User: How does this starting nanobody sit on its target, the YlxR domain-containing protein from Ruania?

Target: MSLSGGPVRTCVGCRVRTSRSSLVRLVTDPASTEAGMVSVVVDPSTSALGRGAWVHPHPDCLDRAITRRAIARALRVPVSAEYSRVVEWFDQNTA

Starting design: QVQLVESGGGLVQAGGSLRLSCAASGRTYSFYVWAWFRQAPGKEREFVAAVNLGGNTQYADSVKGRFTISRDNAKNTVFLQMNSLKPEDTAVYYCAAAHPDDKDNFQGPKYYWGQGTQVTVSS

Advisor: It lies mainly against target helices. In the binder's CDR1 loop, Tyr29 and Phe31 cover a patch including target Leu62, Ile66 and Val87, while Arg27 and Ser30 make hydrogen bonds. CDR2 touches target Thr67, and CDR3 follows the acidic stretch from target Glu82 to Asp91. Numbering is sequential along each chain, not by an antibody scheme.

Every statement about binding is a prediction from a modelled interface, so structures and outcomes alike are computed, not measured.

User: What happens on changing the binder's threonine 28 to serine and leucine 53 to isoleucine?

Advisor: Binder Thr28 grazes target Asp63, and binder Leu53 rests on target Thr67. Predicted binding is much weaker, with no reliable placement of the binder. Both replacements alter branching near the backbone, which might disturb the loops, but these sparse contacts do not explain so large a loss.

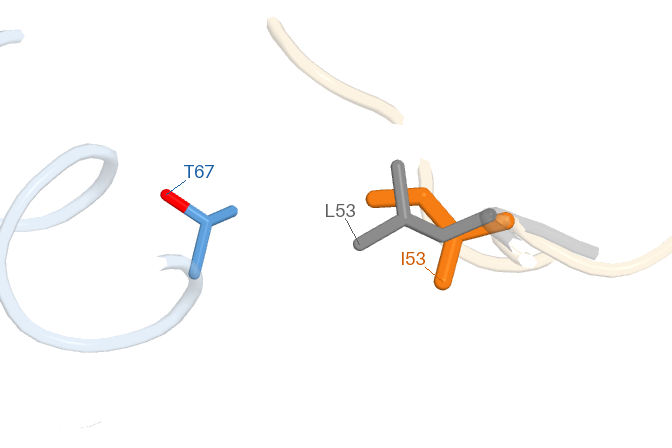
Leucine 53 to isoleucine is overlaid on the earlier pose, with the old side chain gray, the new one orange and target Thr67 blue. Here and below, any dashes link polar atoms that lie close in one sampled model; the text counts only contacts that most of the models share.

User: What about lysine 103 to asparagine?

Advisor: This CDR3 lysine forms a salt bridge with target Glu82. The design has weaker predicted binding and an uncertain pose. Neutral asparagine cannot keep the charge pairing, which probably matters beside this acidic surface.

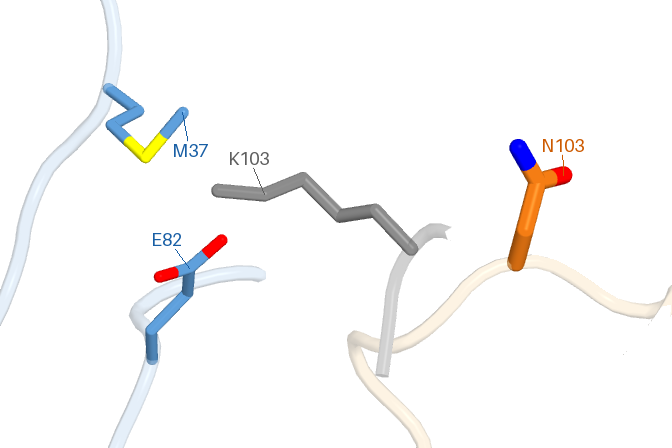
Lysine 103 to asparagine is shown with target Met37 and Glu82.

User: And tyrosine 29 to arginine?

Advisor: The binder's tyrosine lies against target Pro59, Leu62, Asp63 and Val87. Predicted binding weakens sharply, and no dependable pose emerges. Although arginine could pair with an aspartate, this mostly nonpolar patch seems better suited to a broad ring than to a charged tip.

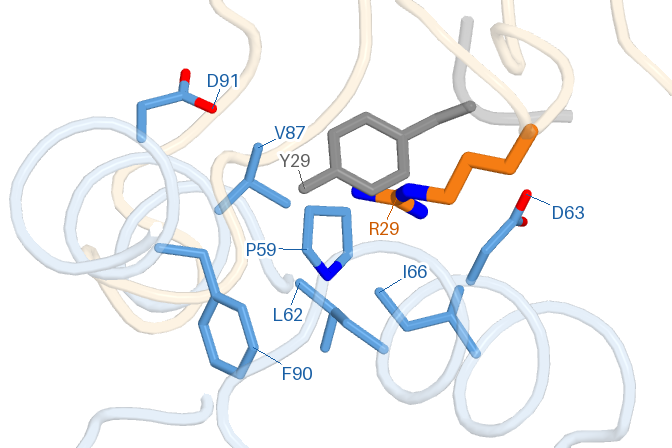
Tyrosine 29 to arginine is overlaid on the earlier pose near target Pro59, Leu62, Asp63 and Val87.

User: How do tyrosine 29 to methionine and histidine 99 to glutamate fare together?

Advisor: The tyrosine covers the patch around target Leu62, while the CDR3 histidine meets target Ser84 and Val87. The pair gives far weaker predicted binding, leaving the new contacts unknown. Methionine may cover less surface, and glutamate may bring charge against the target's valine. Either could be responsible.

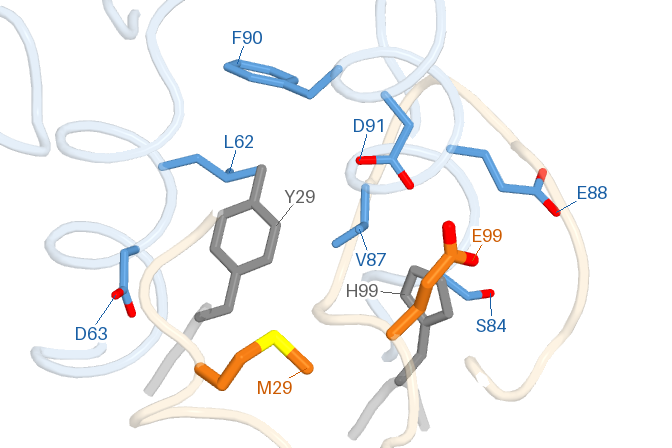
Tyrosine 29 to methionine and histidine 99 to glutamate are superimposed on the earlier pose beside target Leu62, Ser84 and Val87.

User: What does arginine 27 to threonine do?

Advisor: Binder Arg27 hydrogen-bonds to target Thr94 and to the backbone of target Thr94 and Ala95. With threonine, predicted binding is much weaker and the pose unresolved. So short a side chain probably cannot reach the end of the target chain.

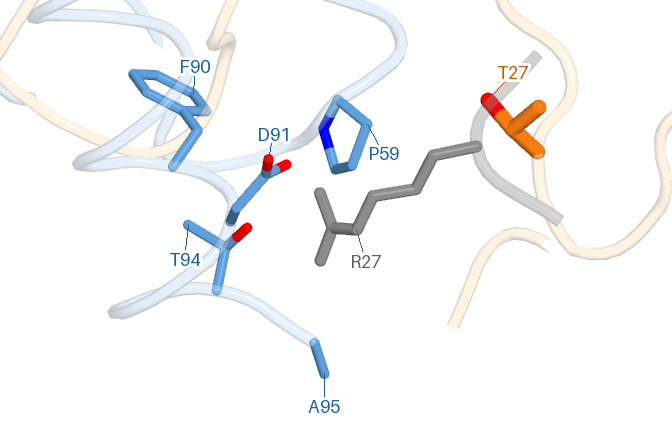
Arginine 27 to threonine is overlaid on the earlier pose near target Thr94 and Ala95.

User: What about tyrosine 29 to lysine with leucine 53 to methionine?

Advisor: The tyrosine sits by target Pro59 and Leu62, and the CDR2 leucine by target Thr67. Predicted binding becomes far weaker, without a trustworthy pose. Trading a ring for a charge is a plausible cause, though the methionine may contribute.

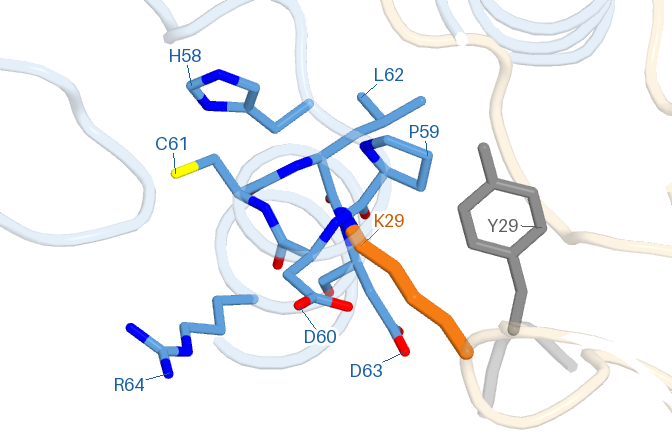
Tyrosine 29 to lysine is laid onto the earlier pose beside target Pro59, Leu62 and Asp63.

User: And serine 30 to glycine with lysine 110 to arginine?

Advisor: The serine hydrogen-bonds to target Asp63 through both backbone and side chain, and the CDR3 lysine pairs with target Glu88. Much weaker binding is predicted, and the binder's position is unclear. Glycine removes a hydroxyl and may loosen CDR1, while arginine keeps the charge but changes its geometry. Their effects cannot be separated.

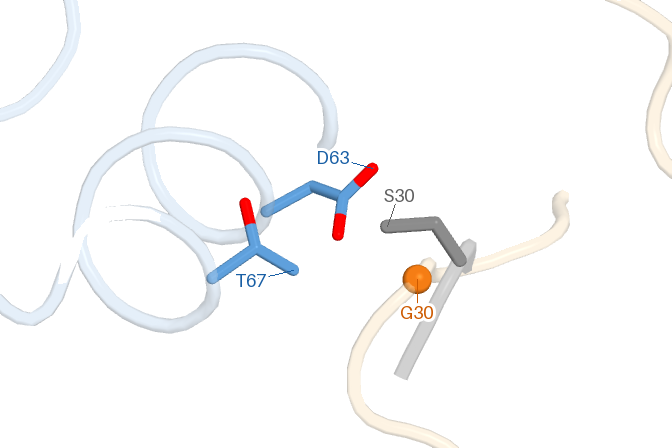
Serine 30 to glycine appears with target Asp63 and Thr67.

User: What comes of arginine 27 to tyrosine and aspartate 101 to proline?

Advisor: The arginine reaches target Thr94 and Ala95. The CDR3 aspartate, close to target Glu82, hydrogen-bonds to target Ser84 and the backbone of target Tyr83 and Ser84. Predicted binding drops steeply, with no settled pose. Polar contacts are probably lost from both loops, and proline may also bend CDR3.

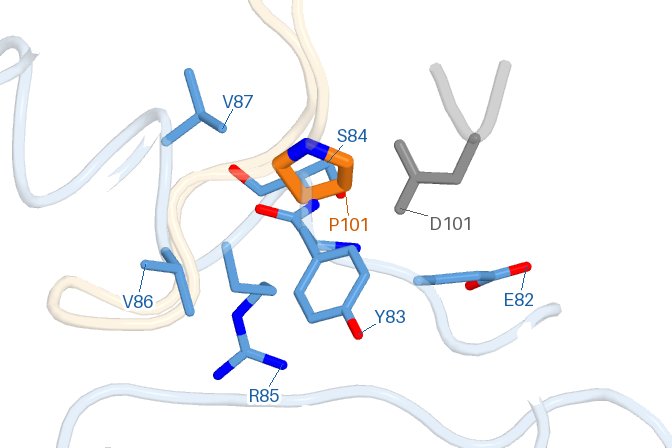
Aspartate 101 to proline is overlaid on the earlier pose near target Glu82, Tyr83 and Ser84.

User: How about serine 30 to tyrosine plus tyrosine 32 to glutamate?

Advisor: Binder Ser30 bonds to target Asp63, whereas binder Tyr32 only brushes target Val87. This design is predicted to bind far more weakly and cannot be placed reliably. A ring may crowd the serine's site, or the added acid may be unwelcome on an already acidic face.

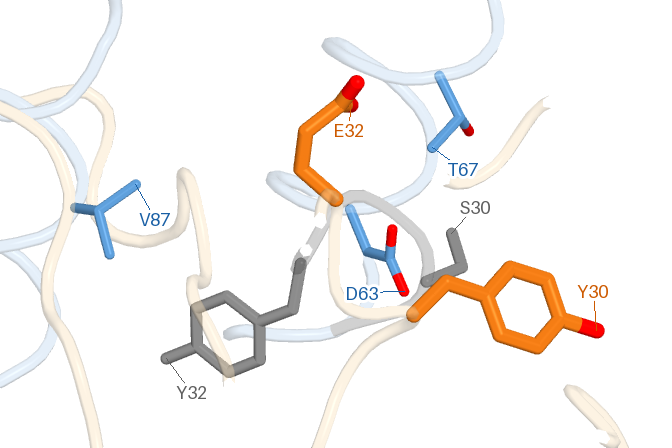
Serine 30 to tyrosine and tyrosine 32 to glutamate are laid onto the earlier pose with target Asp63, Thr67 and Val87.

User: And serine 30 to glycine with phenylalanine 31 to leucine?

Advisor: Beside the serine's bonds to target Asp63, the phenylalanine presses against target Asp63, Ile66, Thr67 and Val87. Predicted binding is much weaker, and the new contacts are uncertain. Leucine remains nonpolar but lacks the flat ring, so poorer packing could compound the loss of the hydroxyl.

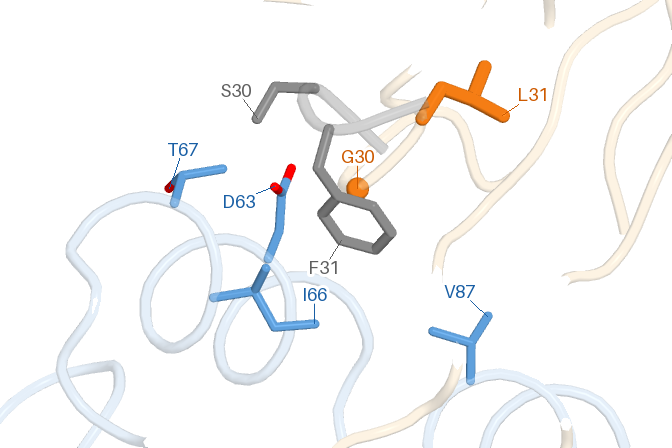
Serine 30 to glycine and phenylalanine 31 to leucine are overlaid on the earlier pose near target Asp63, Ile66 and Val87.

User: What about arginine 27 to asparagine and serine 30 to asparagine?

Advisor: The arginine holds target Thr94 and Ala95, and the serine holds target Asp63. Predicted binding weakens greatly, with no clear pose. Asparagine can make hydrogen bonds, but these depend on distance and direction. It may be too short at one site or too bulky at the other.

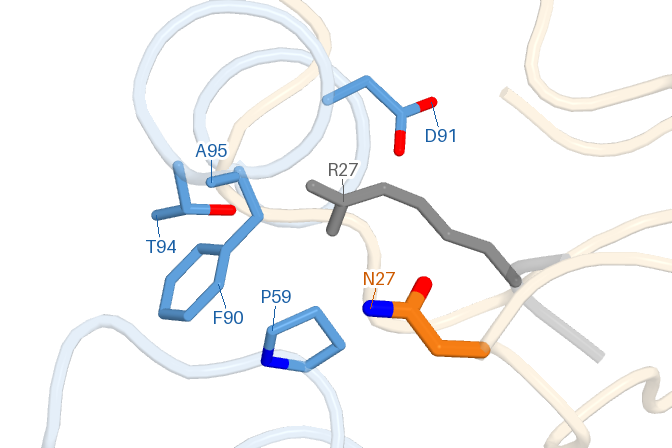
Arginine 27 to asparagine is superimposed on the earlier pose beside target Phe90, Thr94 and Ala95.

User: What does tyrosine 29 to lysine do by itself?

Advisor: The ring spans target Pro59, Leu62, Asp63 and Val87. Lysine alone makes predicted binding far weaker and the pose unreliable, so a large loss does not require the methionine at binder position 53. As with arginine, a flexible charged chain seems a poor substitute for aromatic packing.

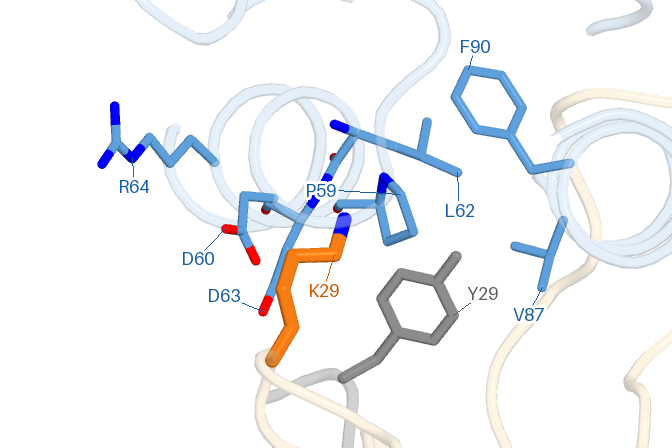
Tyrosine 29 to lysine is overlaid on the earlier pose among target Pro59, Leu62, Asp63 and Val87.

User: And tyrosine 29 to proline with aspartate 101 to tyrosine?

Advisor: Binder Tyr29 covers the target's Leu62 patch, and binder Asp101 bonds to target Tyr83 and Ser84. The result is much weaker predicted binding, without a credible pose. Proline removes the aromatic surface and constrains CDR1, while the new tyrosine might crowd CDR3.

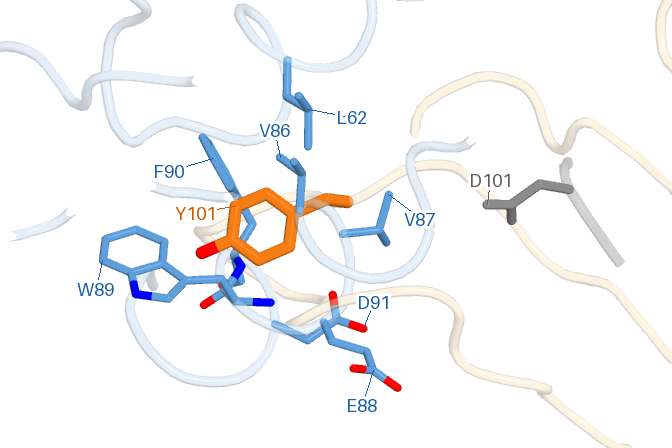
Aspartate 101 to tyrosine is laid onto the earlier pose with target Val86, Val87 and Glu88.

User: How do serine 30 to aspartate and tyrosine 112 to arginine fare?

Advisor: The serine hydrogen-bonds to target Asp63, and the CDR3 tyrosine to target Asp91. Predicted binding is far weaker, with the placement in doubt. Repulsion between the new aspartate and target Asp63 is plausible, though the arginine's share is unknown.

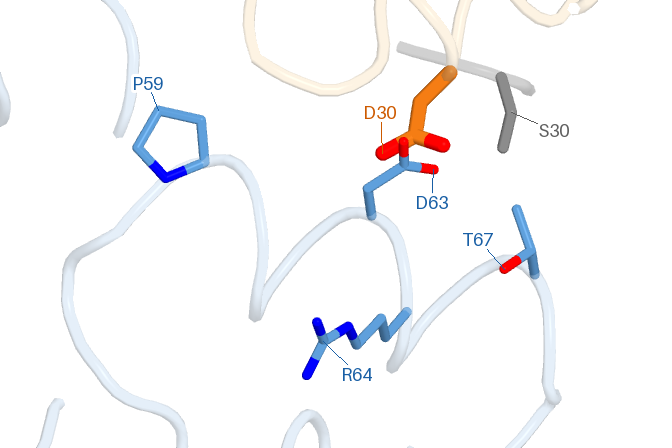
Serine 30 to aspartate is overlaid on the earlier pose near target Asp63 and Thr67.

User: What about phenylalanine 31 to valine with aspartate 101 to proline?

Advisor: The phenylalanine's contacts include target Ile66 and Val87, and the aspartate lies against target Glu82 and Ser84. Predicted binding falls a long way, and no firm pose emerges. Valine may leave a gap, or proline may distort CDR3. The starting sequence remains the working design.

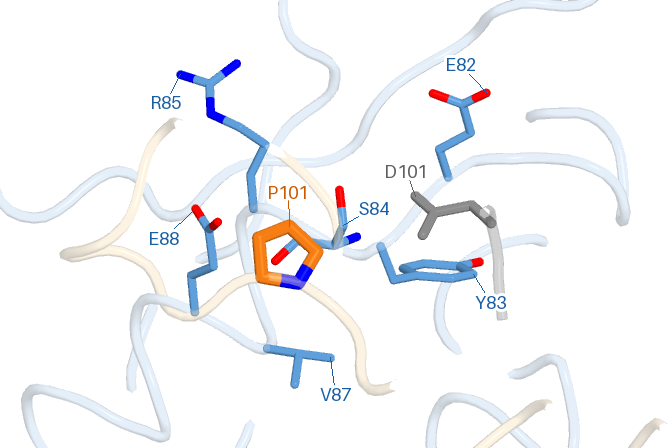
Aspartate 101 to proline is superimposed on the earlier pose beside target Glu82, Tyr83 and Ser84.

User: And aspartate 101 to asparagine with aspartate 102 to glutamate?

Advisor: Binder Asp101 bonds to target Tyr83 and Ser84 but sits near the like charge of target Glu82. Binder Asp102 has no steady contact. Predicted binding is stronger, and this becomes the working design.

The new asparagine only skims target Ser80, Ala81, Glu82 and Tyr83, and the glutamate has no consistent partner. The old aspartate's hydrogen bonds disappear, as does the one from binder Tyr112 to target Asp91. Relief of charge repulsion may outweigh those losses, although neither replacement can be credited alone.

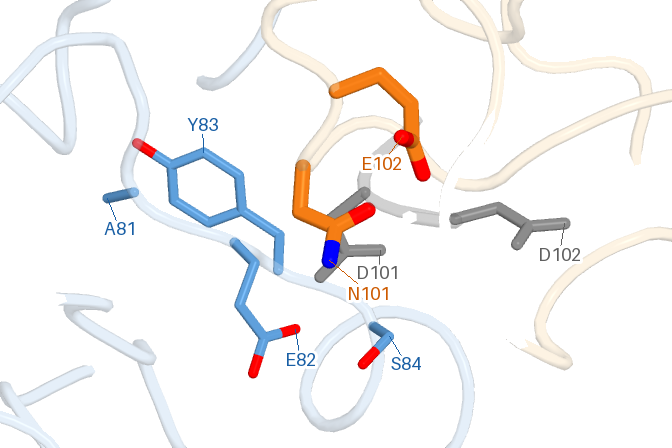
Aspartate 101 to asparagine and aspartate 102 to glutamate are shown with target Ala81, Glu82, Tyr83 and Ser84.

User: On that design, what does histidine 99 to valine do?

Advisor: The histidine rests against target Ser84 and Val87. Predicted binding becomes much stronger, so valine joins the working design.

Valine keeps both contacts and adds target Tyr83. Nearby, binder Asn101 now meets target Met37, and binder Glu102 forms a backbone-to-backbone hydrogen bond with target Ala81. Target Thr67 gains a hydrogen bond from binder Ser30 but loses its packing with binder Phe31 and Leu53, and binder Arg27 no longer leans on target Asp91. A compact nonpolar side chain probably fits this surface better and lets CDR3 settle against the target's strand.

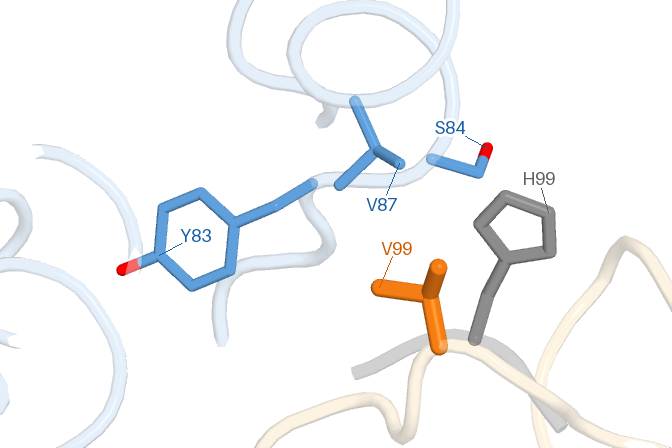
Histidine 99 to valine appears with target Tyr83, Ser84 and Val87.

User: What about serine 30 to threonine?

Advisor: The serine now bonds to both target Asp63 and Thr67. Predicted binding is essentially unchanged, and the working design keeps serine. Threonine preserves the backbone and side-chain bonds to target Asp63 but loses the one to target Thr67, suggesting that the aspartate is the more important partner.

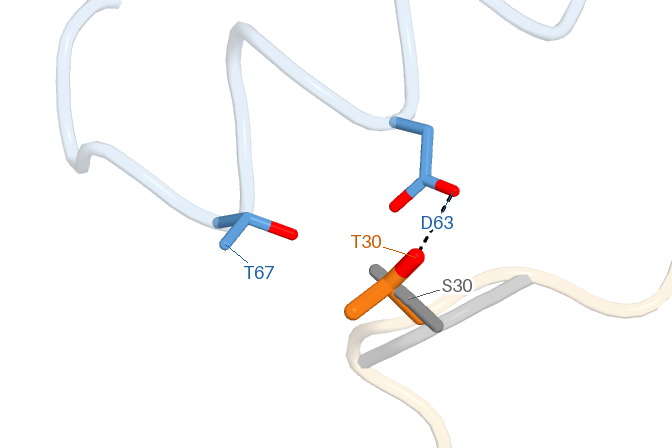
Serine 30 to threonine is shown beside target Asp63 and Thr67.

User: And serine 30 to tryptophan?

Advisor: The serine's small hydroxyl reaches target Asp63 and Thr67. With tryptophan, predicted binding is far weaker and no reliable pose forms. The large ring lacks that hydroxyl and probably cannot fit so close to the helix.

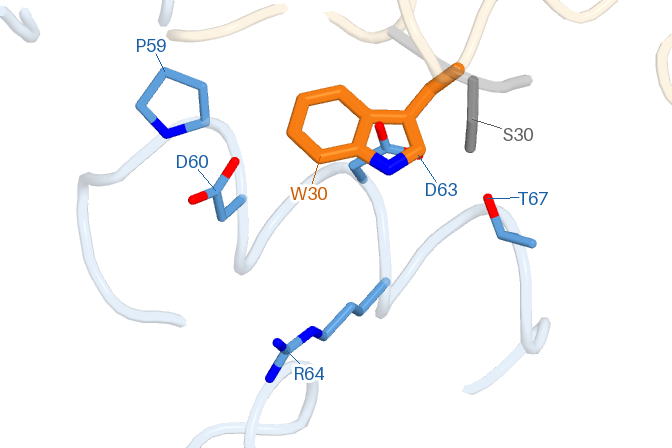
Serine 30 to tryptophan is overlaid on the earlier pose near target Asp63, Arg64 and Thr67.

User: Which design comes out best overall?

Advisor: It is the working design carrying histidine 99 to valine, aspartate 101 to asparagine and aspartate 102 to glutamate. Its predicted binding is much stronger than the starting design's, and its interface is modelled with confidence.

Final design: QVQLVESGGGLVQAGGSLRLSCAASGRTYSFYVWAWFRQAPGKEREFVAAVNLGGNTQYADSVKGRFTISRDNAKNTVFLQMNSLKPEDTAVYYCAAAVPNEKDNFQGPKYYWGQGTQVTVSS

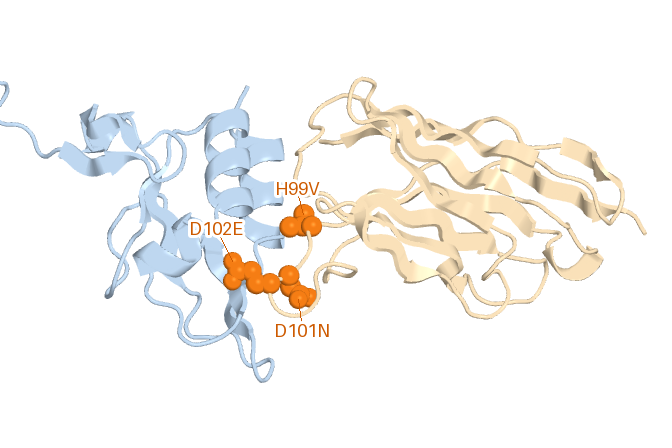
The whole final complex shows the target in pale blue and the binder in pale orange, with side chains that differ from the start as orange spheres.

User: What does this target want from a binder?

Advisor: In CDR1, the predictions favor a long hydrogen-bond donor, Arg27, reaching the backbone of target Phe90, Thr94 and Ala95, and an aromatic Tyr29 over target Pro59, Leu62 and Val87. Binder position 30 suits a small hydroxyl, serine or threonine, facing target Asp63. Binder Phe31 covers target Ile66 and Val87 and seems worth keeping, though it is only replaced alongside other residues.

In CDR3, they favor a compact nonpolar Val99 against target Tyr83, Ser84 and Val87. They also favor neutral Asn101 beside target Glu82 together with binder Glu102, which in the final design hydrogen-bonds to target Ala81 and Tyr83. A positive Lys103 is preferred to asparagine, at least in the starting binder.

The predictions argue against shortening binder Arg27, putting a positive charge in place of its Tyr29 or adding a large ring at its position 30. Less certainly, since the evidence comes from paired replacements, they discourage glycine at binder position 30, proline in these contact loops, and acidic side chains directly facing target Asp63 or Glu82.